# Refining a nanobody against Imm1

The target is immunity protein Imm1 from Actinomycetes.

Target sequence: MSREPVLRATSESGDVILDPSEDALFMMFEDLEAGDSTYLIVESLTDATGQTYAQSARNDDGTYIVEYRDGRPDRHFGADAQDMRTAHSLIAGWACEIPGWREDVTWRPVSF

Starting nanobody: EVQLVESGGGLVQAGGSLRLSCVASGITFDLNAMAWYRQPPGNERDWVATIMSRHIKYADSVKGRFTVSRDNAKNTLYLQMNSLEPEDTATYYCWDPIRHIWGQGTLVTVSS

Predicted complex (target, then binder):
């Protein structure tokens, strides 16, 4: 019996990676850094509502927007990461449940 | 079920303006990454713009002429197109990379 995937990573090209490793996510961030992609998103597939995901994009100044949604529209948080490696650490930490990602930056609520 | 419906396309003279709309139903996408793409006749889809929360990035060919905005009360993504050129002729699509959903598209024809 094969295990069902729990994560789906998506890039601008429409490429999909199921259950991405830290290294696969790093390669996706390299595409953002090079300008070959404009966003990446990692969605939790165990949440059928589509309200559990993390996303990142590169700013023109080389910093990164990093955001995650924690199960509900009113629980959406963002931070600016100084560089690609910091943004990768946050997204990989969220995706792979590596302790420390919540504390490594100051997360701020994002709302309309 | 989640649907994206584009509208606002039509025939316009070079130098003119159009505003495209993409209405989402079945989910709230207020902070989701969303993108606009276009497909010129006989060609592949080209990326136009991406919005993630408040971060917006444009393809070089449209920068300064096109503006993306979002109206969360109407669950609608907009593409304001100014100073239109014949090269902007294409079917325009909105894209939800989290749910992997394309809209059906709206045709823009720019006459010289």
């Amino acid at each position: 019996m094969s295990r069902e995937p729990v994560l789906r990573a998506t890039s601008e090209s429409g490429d999909v990676i199921l259950d991405p490793s830290e290294d696969a996510l790093f390669m996706m961030f390299e595409d953002l850094e090079a300008g070959d992609s404009t966003y990446l998103i990692v969605e939790s597939l165990t949440d059928a509502t589509g309200q559990t995901y993390a996303q990142s994009a590169r700013n023109d100044d080389g910093t990164y927007i990093v955001e995650y949604r924690d199960g509900r529209p009113d629980r959406h948080f963002g931070a600016d990461a100084q560089d690609m490696r910091t943004a990768h650490s946050l997204i990989a930490g969220w995706a792979c449940e590596i302790p420390g990602w919540r504390e490594d930056v100051t997360w701020r609520p994002v709302s309309f | 079920e989640v649907q994206l419906v584009e509208s606002g396309g039509g025939l316009v003279q070079a130098g003119g303006s159009l505003r495209l709309s993409c209405v989402a139903s079945g989910i709230t996408f207020d902070l989701n990454a969303m993108a606009w793409y276009r497909q010129p006749p006989g060609n592949e889809r080209d990326w136009v713009a991406t919005i993630m929360s408040r971060h917006i990035k444009y393809a070089d060919s449209v920068k300064g002429r096109f503006t993306v905005s979002r109206d969360n009360a109407k669950n609608t993504l907009y593409l304001q197109m100014n100073s239109l050129e014949p090269e902007d002729t294409a079917t325009y699509y909105c894209w939800d990379p989290i749910r992997h959903i394309w809209g059906q598209g709206t045709l823009v024809t720019v006459s010289s």

All structures and outcomes here are model predictions, and none has been tested by experiment.

## 1. S53L/H55Y

What happens when two polar CDR2 residues become larger and more hydrophobic? Predicted binding is weaker. The binder's S53 and H55 hydrogen-bond to target E67 and N59, respectively. Leucine cannot make such a bond, but the mutant cannot be placed reliably, so the cause is uncertain. The starting sequence remains the working design.

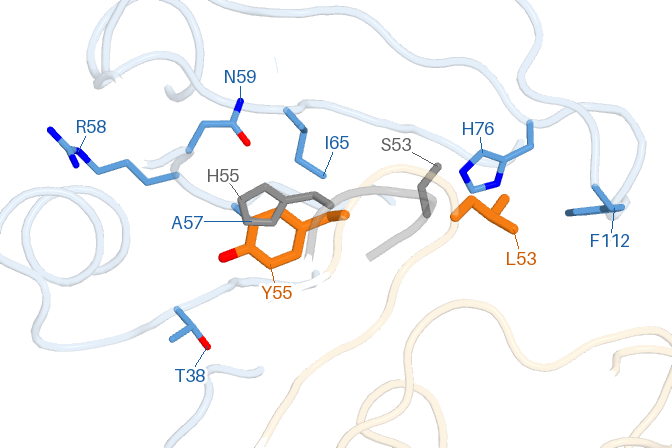
S53L/H55Y near target N59, I65 and H76, with old side chains gray, new ones orange and target residues blue. Here and below, any dashes link polar atoms that lie close in one sampled model; the text counts only contacts that most of the models share.

## 2. H100Q

How does glutamine compare with histidine in CDR3? The mutant is a better predicted binder and becomes the working design. H100 touches target R8, T10 and V16, whereas Q100 touches only R8. The benefit may arise elsewhere: binder N32 and K57 gain backbone-mediated hydrogen bonds with target Y53 and R58, and binder A33 meets target Y39.

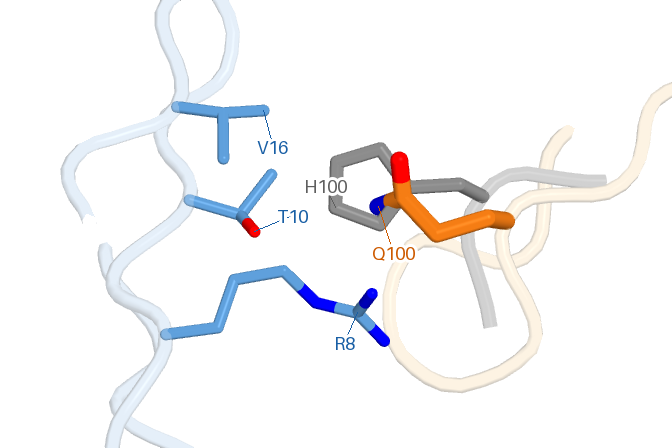
H100Q beside target R8, T10 and V16.

## 3. M52I/H55Y

What if the CDR2 tyrosine comes with isoleucine at 52? The calculation disfavors the pair. I52 keeps methionine's contacts with target Q55 and A57 but loses S56. Y55 hydrogen-bonds to the backbone of target R58 instead of to N59. Branching near the backbone may suit position 52 poorly, though either substitution could be responsible.

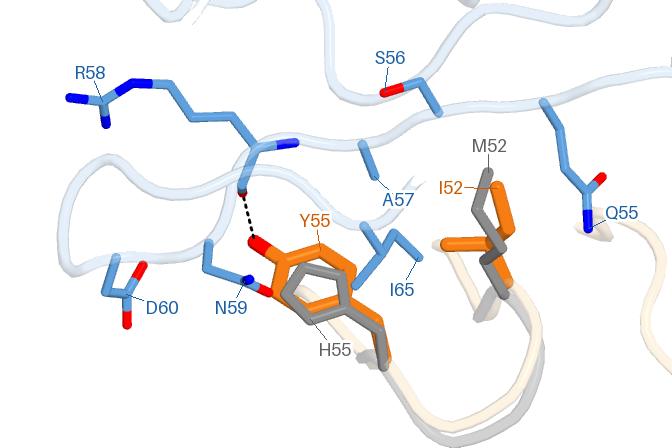
M52I/H55Y along target Q55 to D60 and I65.

## 4. S53N/K57R

Do two conservative CDR2 substitutions matter? This mutant is predicted to bind worse. Both positions keep their hydrogen bonds, 53 to target E67 and 57 to the backbone of target R58, so the contacts do not explain the decline.

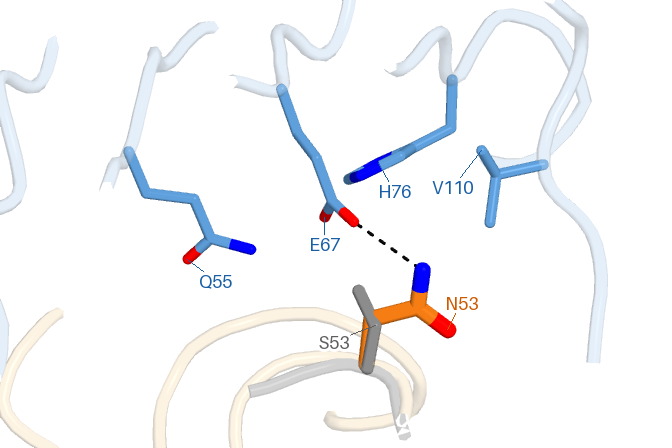
S53N near target Q55, E67 and H76.

## 5. N32W/M52H

How do aromatic rings fare in CDR1 and CDR2? Predicted binding is far weaker. Binder N32 lies against target Y53, and binder M52 along the target strand from Q55 to A57. Rigid rings may not fit there, although no dependable model of the mutant complex emerges.

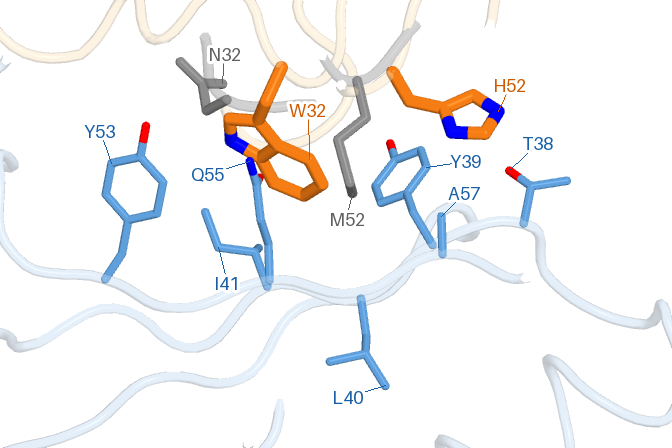
N32W/M52H near target Y39, Y53 and Q55.

## 6. M52E/P97A

What about an acid in CDR2 and alanine in CDR3? The result is a much poorer predicted binder, whose placement is uncertain. Glutamate puts a charge where methionine covers a target strand, and alanine removes a ring resting on target T10, Y39 and I41. Both plausibly cost nonpolar packing.

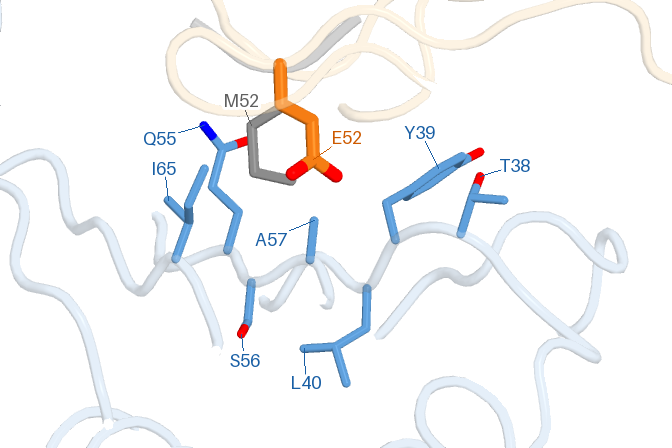
M52E laid onto the working design's pose, near target Q55, S56 and A57.

## 7. F29R/L31Y

What follows from replacing two hydrophobic CDR1 residues? The mutant is strongly disfavored by the calculation. Binder F29 only grazes target F112, but binder L31 nestles among target H76, V110, S111 and F112. Neither replacement holds a lasting contact, and losing the leucine's packing seems the likelier cause.

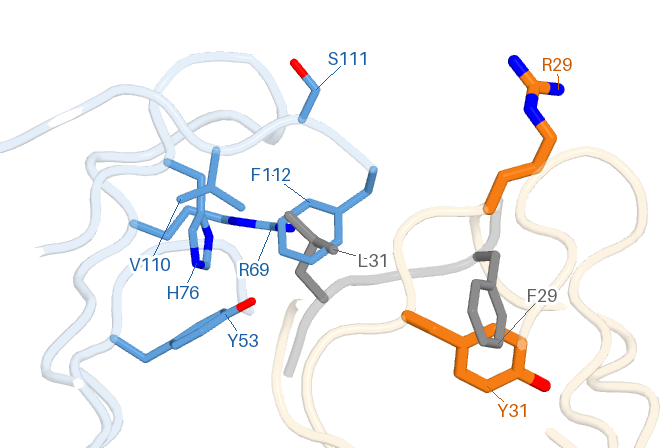
F29R/L31Y near target H76, V110 and F112.

## 8. F29W/P97Y

How do larger rings in CDR1 and CDR3 compare? Predicted binding weakens. W29 stays peripheral, while Y97 keeps target Y39 but trades T10 and I41 for E12. Binder L31 also loses target Q55, H76 and V110, suggesting that the added bulk shifts the nanobody.

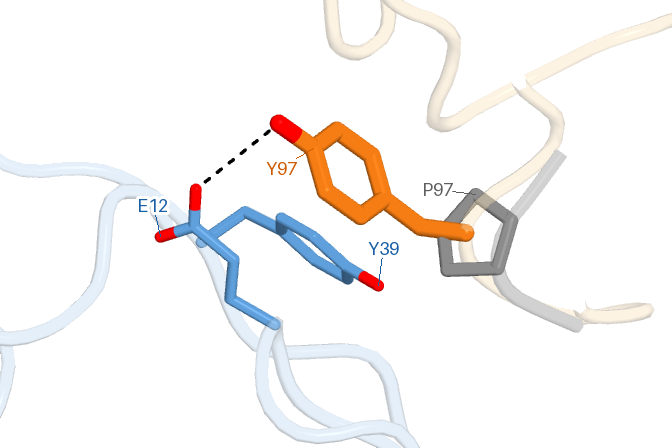
P97Y beside target E12 and Y39, with the old binder laid onto the new pose.

## 9. S53R/P97F

What does arginine in CDR2 do alongside phenylalanine in CDR3? The mutant is predicted to bind far worse. Arginine might seem a natural partner for target E67, but it is much longer than serine, just as phenylalanine outsizes the proline on target Y39 and I41. Crowding is only a guess, since the complex cannot be modelled with confidence.

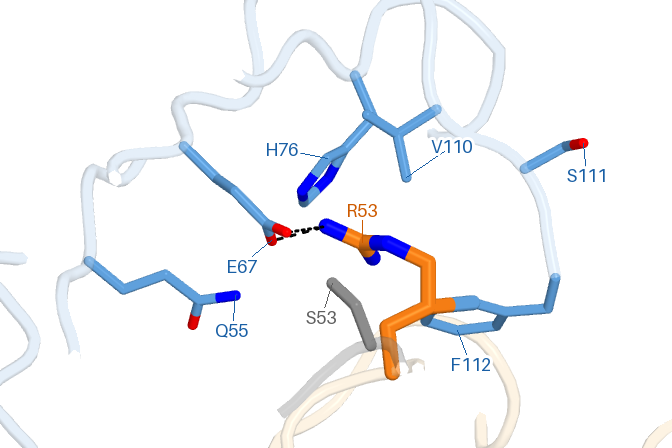
S53R near target E67, H76 and V110.

## 10. A33P/T50V

What comes of proline in CDR1 and valine in CDR2? Predicted binding is far stronger, and this becomes the working design. P33 keeps alanine's contact with target I41 and gains Y53, giving up Y39 and a backbone hydrogen bond to Q55. V50 loses threonine's bond to target T38 but stays against target Y39, which gains a hydrogen bond from binder Y37. Proline may stiffen the loop and valine may suit its aromatic neighbor, but their contributions are not separated here.

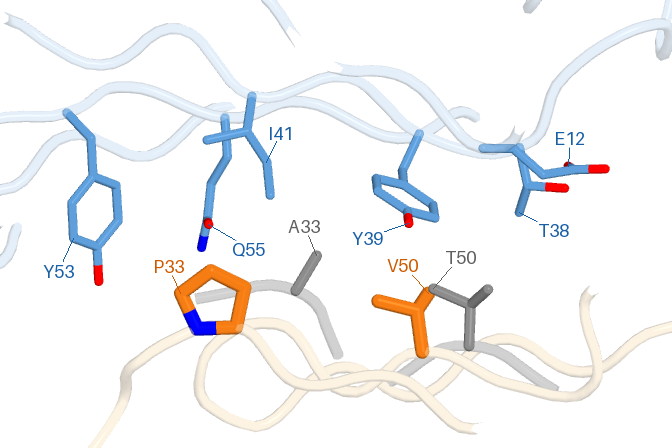
A33P/T50V against target Y39, I41 and Y53.

## 11. N32D/M52L

How does aspartate in CDR1 combine with leucine in CDR2? The calculation favors the pair, and both join the working design. D32 replaces asparagine's hydrogen bonds to target Y53 and R69 with a salt bridge to R69, which binder D30 relinquishes. L52 keeps target Y39 and Q55 but loses S56. A better-placed charge, a less flexible hydrophobic side chain, or both could account for the gain.

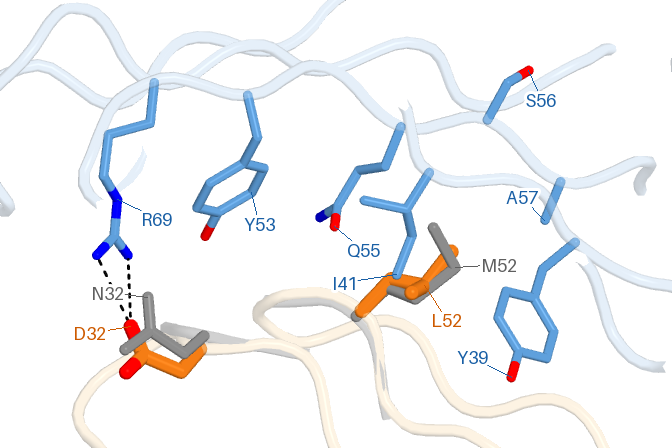
N32D/M52L near target Y39, Q55 and R69.

## 12. L52T/I98Y

What if two aliphatic residues in CDR2 and CDR3 give way to hydroxyl-bearing ones? This is a far poorer predicted binder, with no trustworthy placement. Threonine may cover target Y39 and Q55 less well than leucine, and tyrosine may disturb isoleucine's fit against target G50 and Y53.

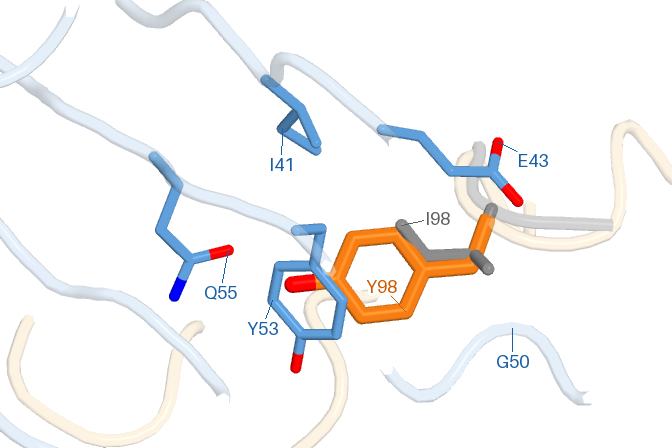
I98Y laid onto the working design's pose, near target E43, G50 and Y53.

## 13. K57V

How does valine compare with lysine in CDR2? Predicted binding is weaker. K57 lies along target T38 and A57 and hydrogen-bonds to N59, while valine merely brushes A57. This single substitution suggests that reach and a polar tip matter here.

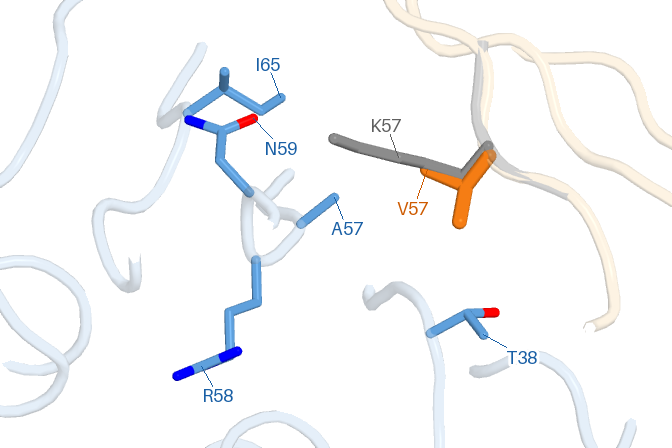
K57V near target T38, A57 and N59.

## 14. P33A/R99V

What happens when alanine returns to CDR1 and CDR3 loses an arginine? The calculation strongly disfavors it. Proline's packing against target I41 and Y53 gives way to glancing contacts, and binder L31 loses target H76, V110 and S111. Position 99 hardly engages the target in either form, so the proline is the likelier loss.

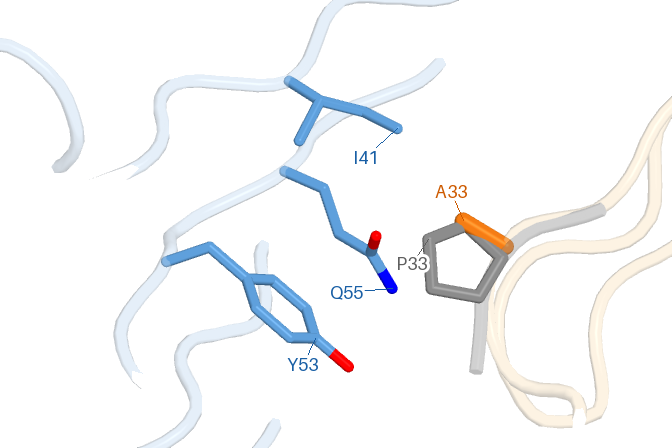
P33A beside target I41, Y53 and Q55.

## 15. V50T/Q100H

What does restoring two starting residues, in CDR2 and CDR3, do? The mutant is predicted to bind worse. T50 still touches target Y39, though binder L52 no longer does. H100 keeps glutamine's contacts with target R8 and T10 and adds packing on T10. These small differences explain little, but the direction agrees with mutants 2 and 10.

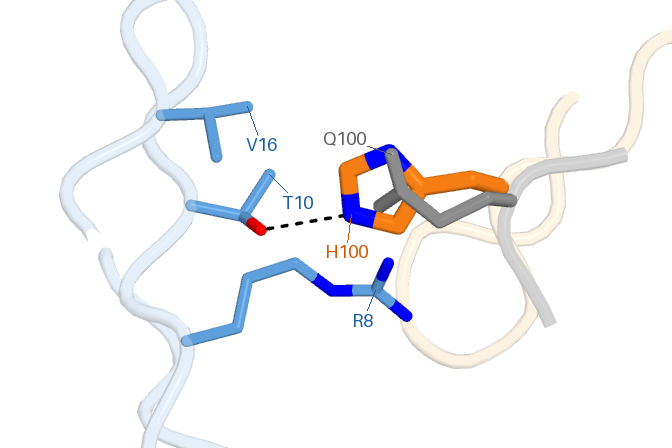
Q100H beside target R8, T10 and V16.

## 16. V50I/S53D

How does CDR2 respond to an extra carbon and an acid? Predicted binding is much weaker. I50 stays on target Y39, while binder L52 loses that contact. D53 puts a negative charge beside target E67, where serine offers a hydrogen bond, so repulsion probably contributes.

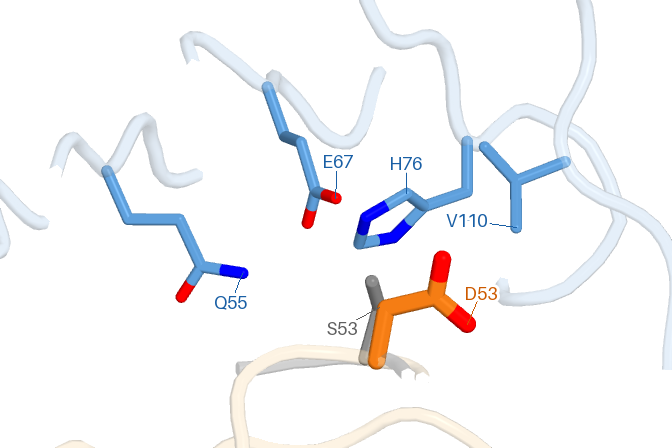
S53D near target E67 and V110.

## 17. V50F

What about phenylalanine alone at this CDR2 position? It makes a poorer predicted binder. F50 reaches target T38 and A57 as well as Y39, but binder L52 loses target Y39, and binder K57 loses target A57 and N59. The ring appears to gain contacts at its neighbors' expense.

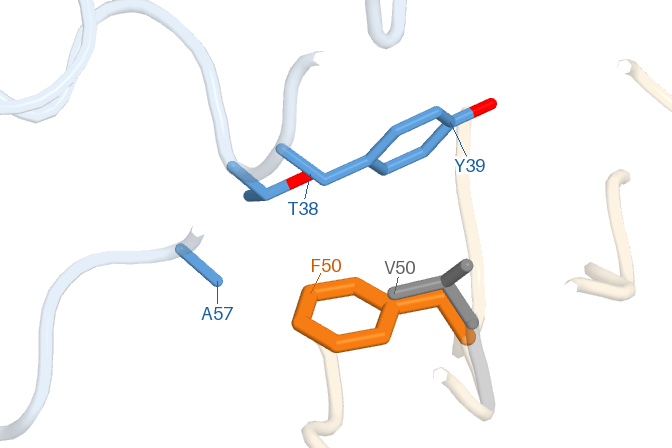
V50F against target T38, Y39 and A57.

## 18. P33D/S53Q

How do aspartate in CDR1 and glutamine in CDR2 fare? They are disfavored by the calculation. D33 hydrogen-bonds to target Q55 but leaves I41. Q53 switches its hydrogen bond from target E67 to R69 and leans on H76 and V110. Binder L31 loses those last two contacts, hinting at competition for one patch.

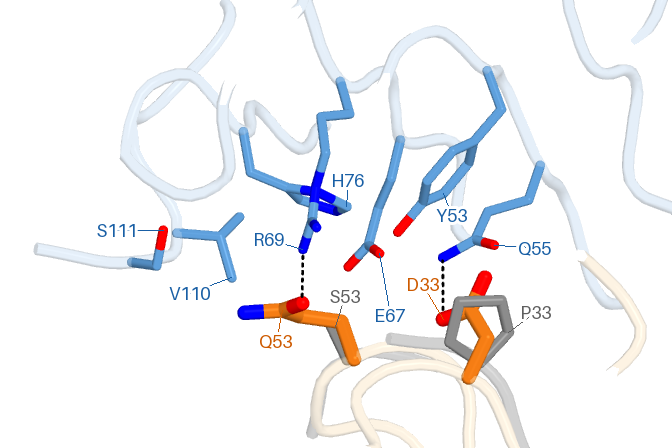
P33D/S53Q near target Q55, E67, R69 and H76.

## 19. L31G/I98Y

What if CDR1 loses a side chain while one in CDR3 grows? The mutant is predicted to bind far worse. Y98 keeps isoleucine's contacts, adding target E43 and a hydrogen bond to the backbone of target G50. Glycine, however, gives up leucine's packing against target H76 and V110 to F112, which probably outweighs any gain.

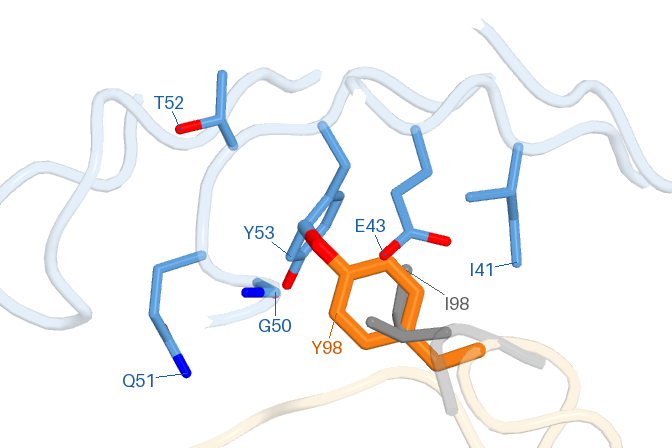
I98Y near target E43, G50 and Y53.

## What Imm1 wants from a binder

The best design is mutant 11, which carries N32D/A33P/T50V/M52L/H100Q. It is a far better predicted binder than the start, and its interface is modelled with confidence.

Final sequence: EVQLVESGGGLVQAGGSLRLSCVASGITFDLDPMAWYRQPPGNERDWVAVILSRHIKYADSVKGRFTVSRDNAKNTLYLQMNSLEPEDTATYYCWDPIRQIWGQGTLVTVSS

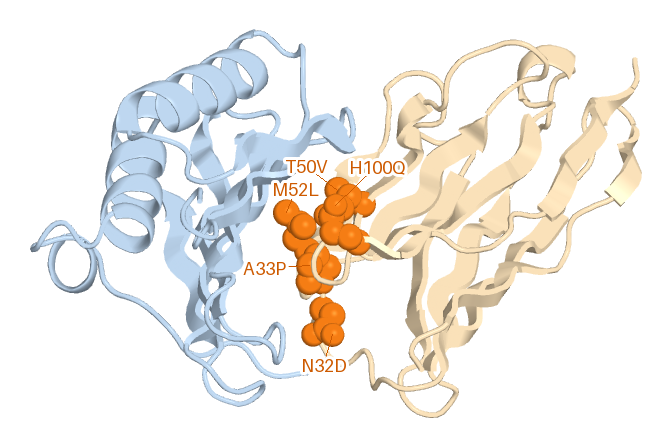
The final complex, with the target pale blue, the binder pale orange and the substituted side chains as orange spheres.

In CDR1, the predictions favor leucine at 31 against target H76 and V110 to F112, an acid at 32 facing target R69, and proline at 33 on target I41 and Y53.

In CDR2, they favor modest aliphatic side chains, V50 and L52, around target Y39. A small hydrogen-bond donor at 53 and histidine at 55 suit target E67, while lysine at 57 reaches target N59.

In CDR3, they favor P97 on target I41, I98 against target G50 and Y53, and glutamine over histidine at 100, beside target R8 and T10. The binder's framework adds support, with Y37 and W47 on target E12 and K63 paired with target D60.

The calculations argue against an acid or a longer side chain at 53, aromatic bulk at 50 or 97, polar residues at 52, and a short hydrophobic residue at 57. Most of these preferences are inferred from paired substitutions, and only H100Q, K57V and V50F stand alone. Extra contacts at one position tend to be disfavored when neighboring residues lose theirs.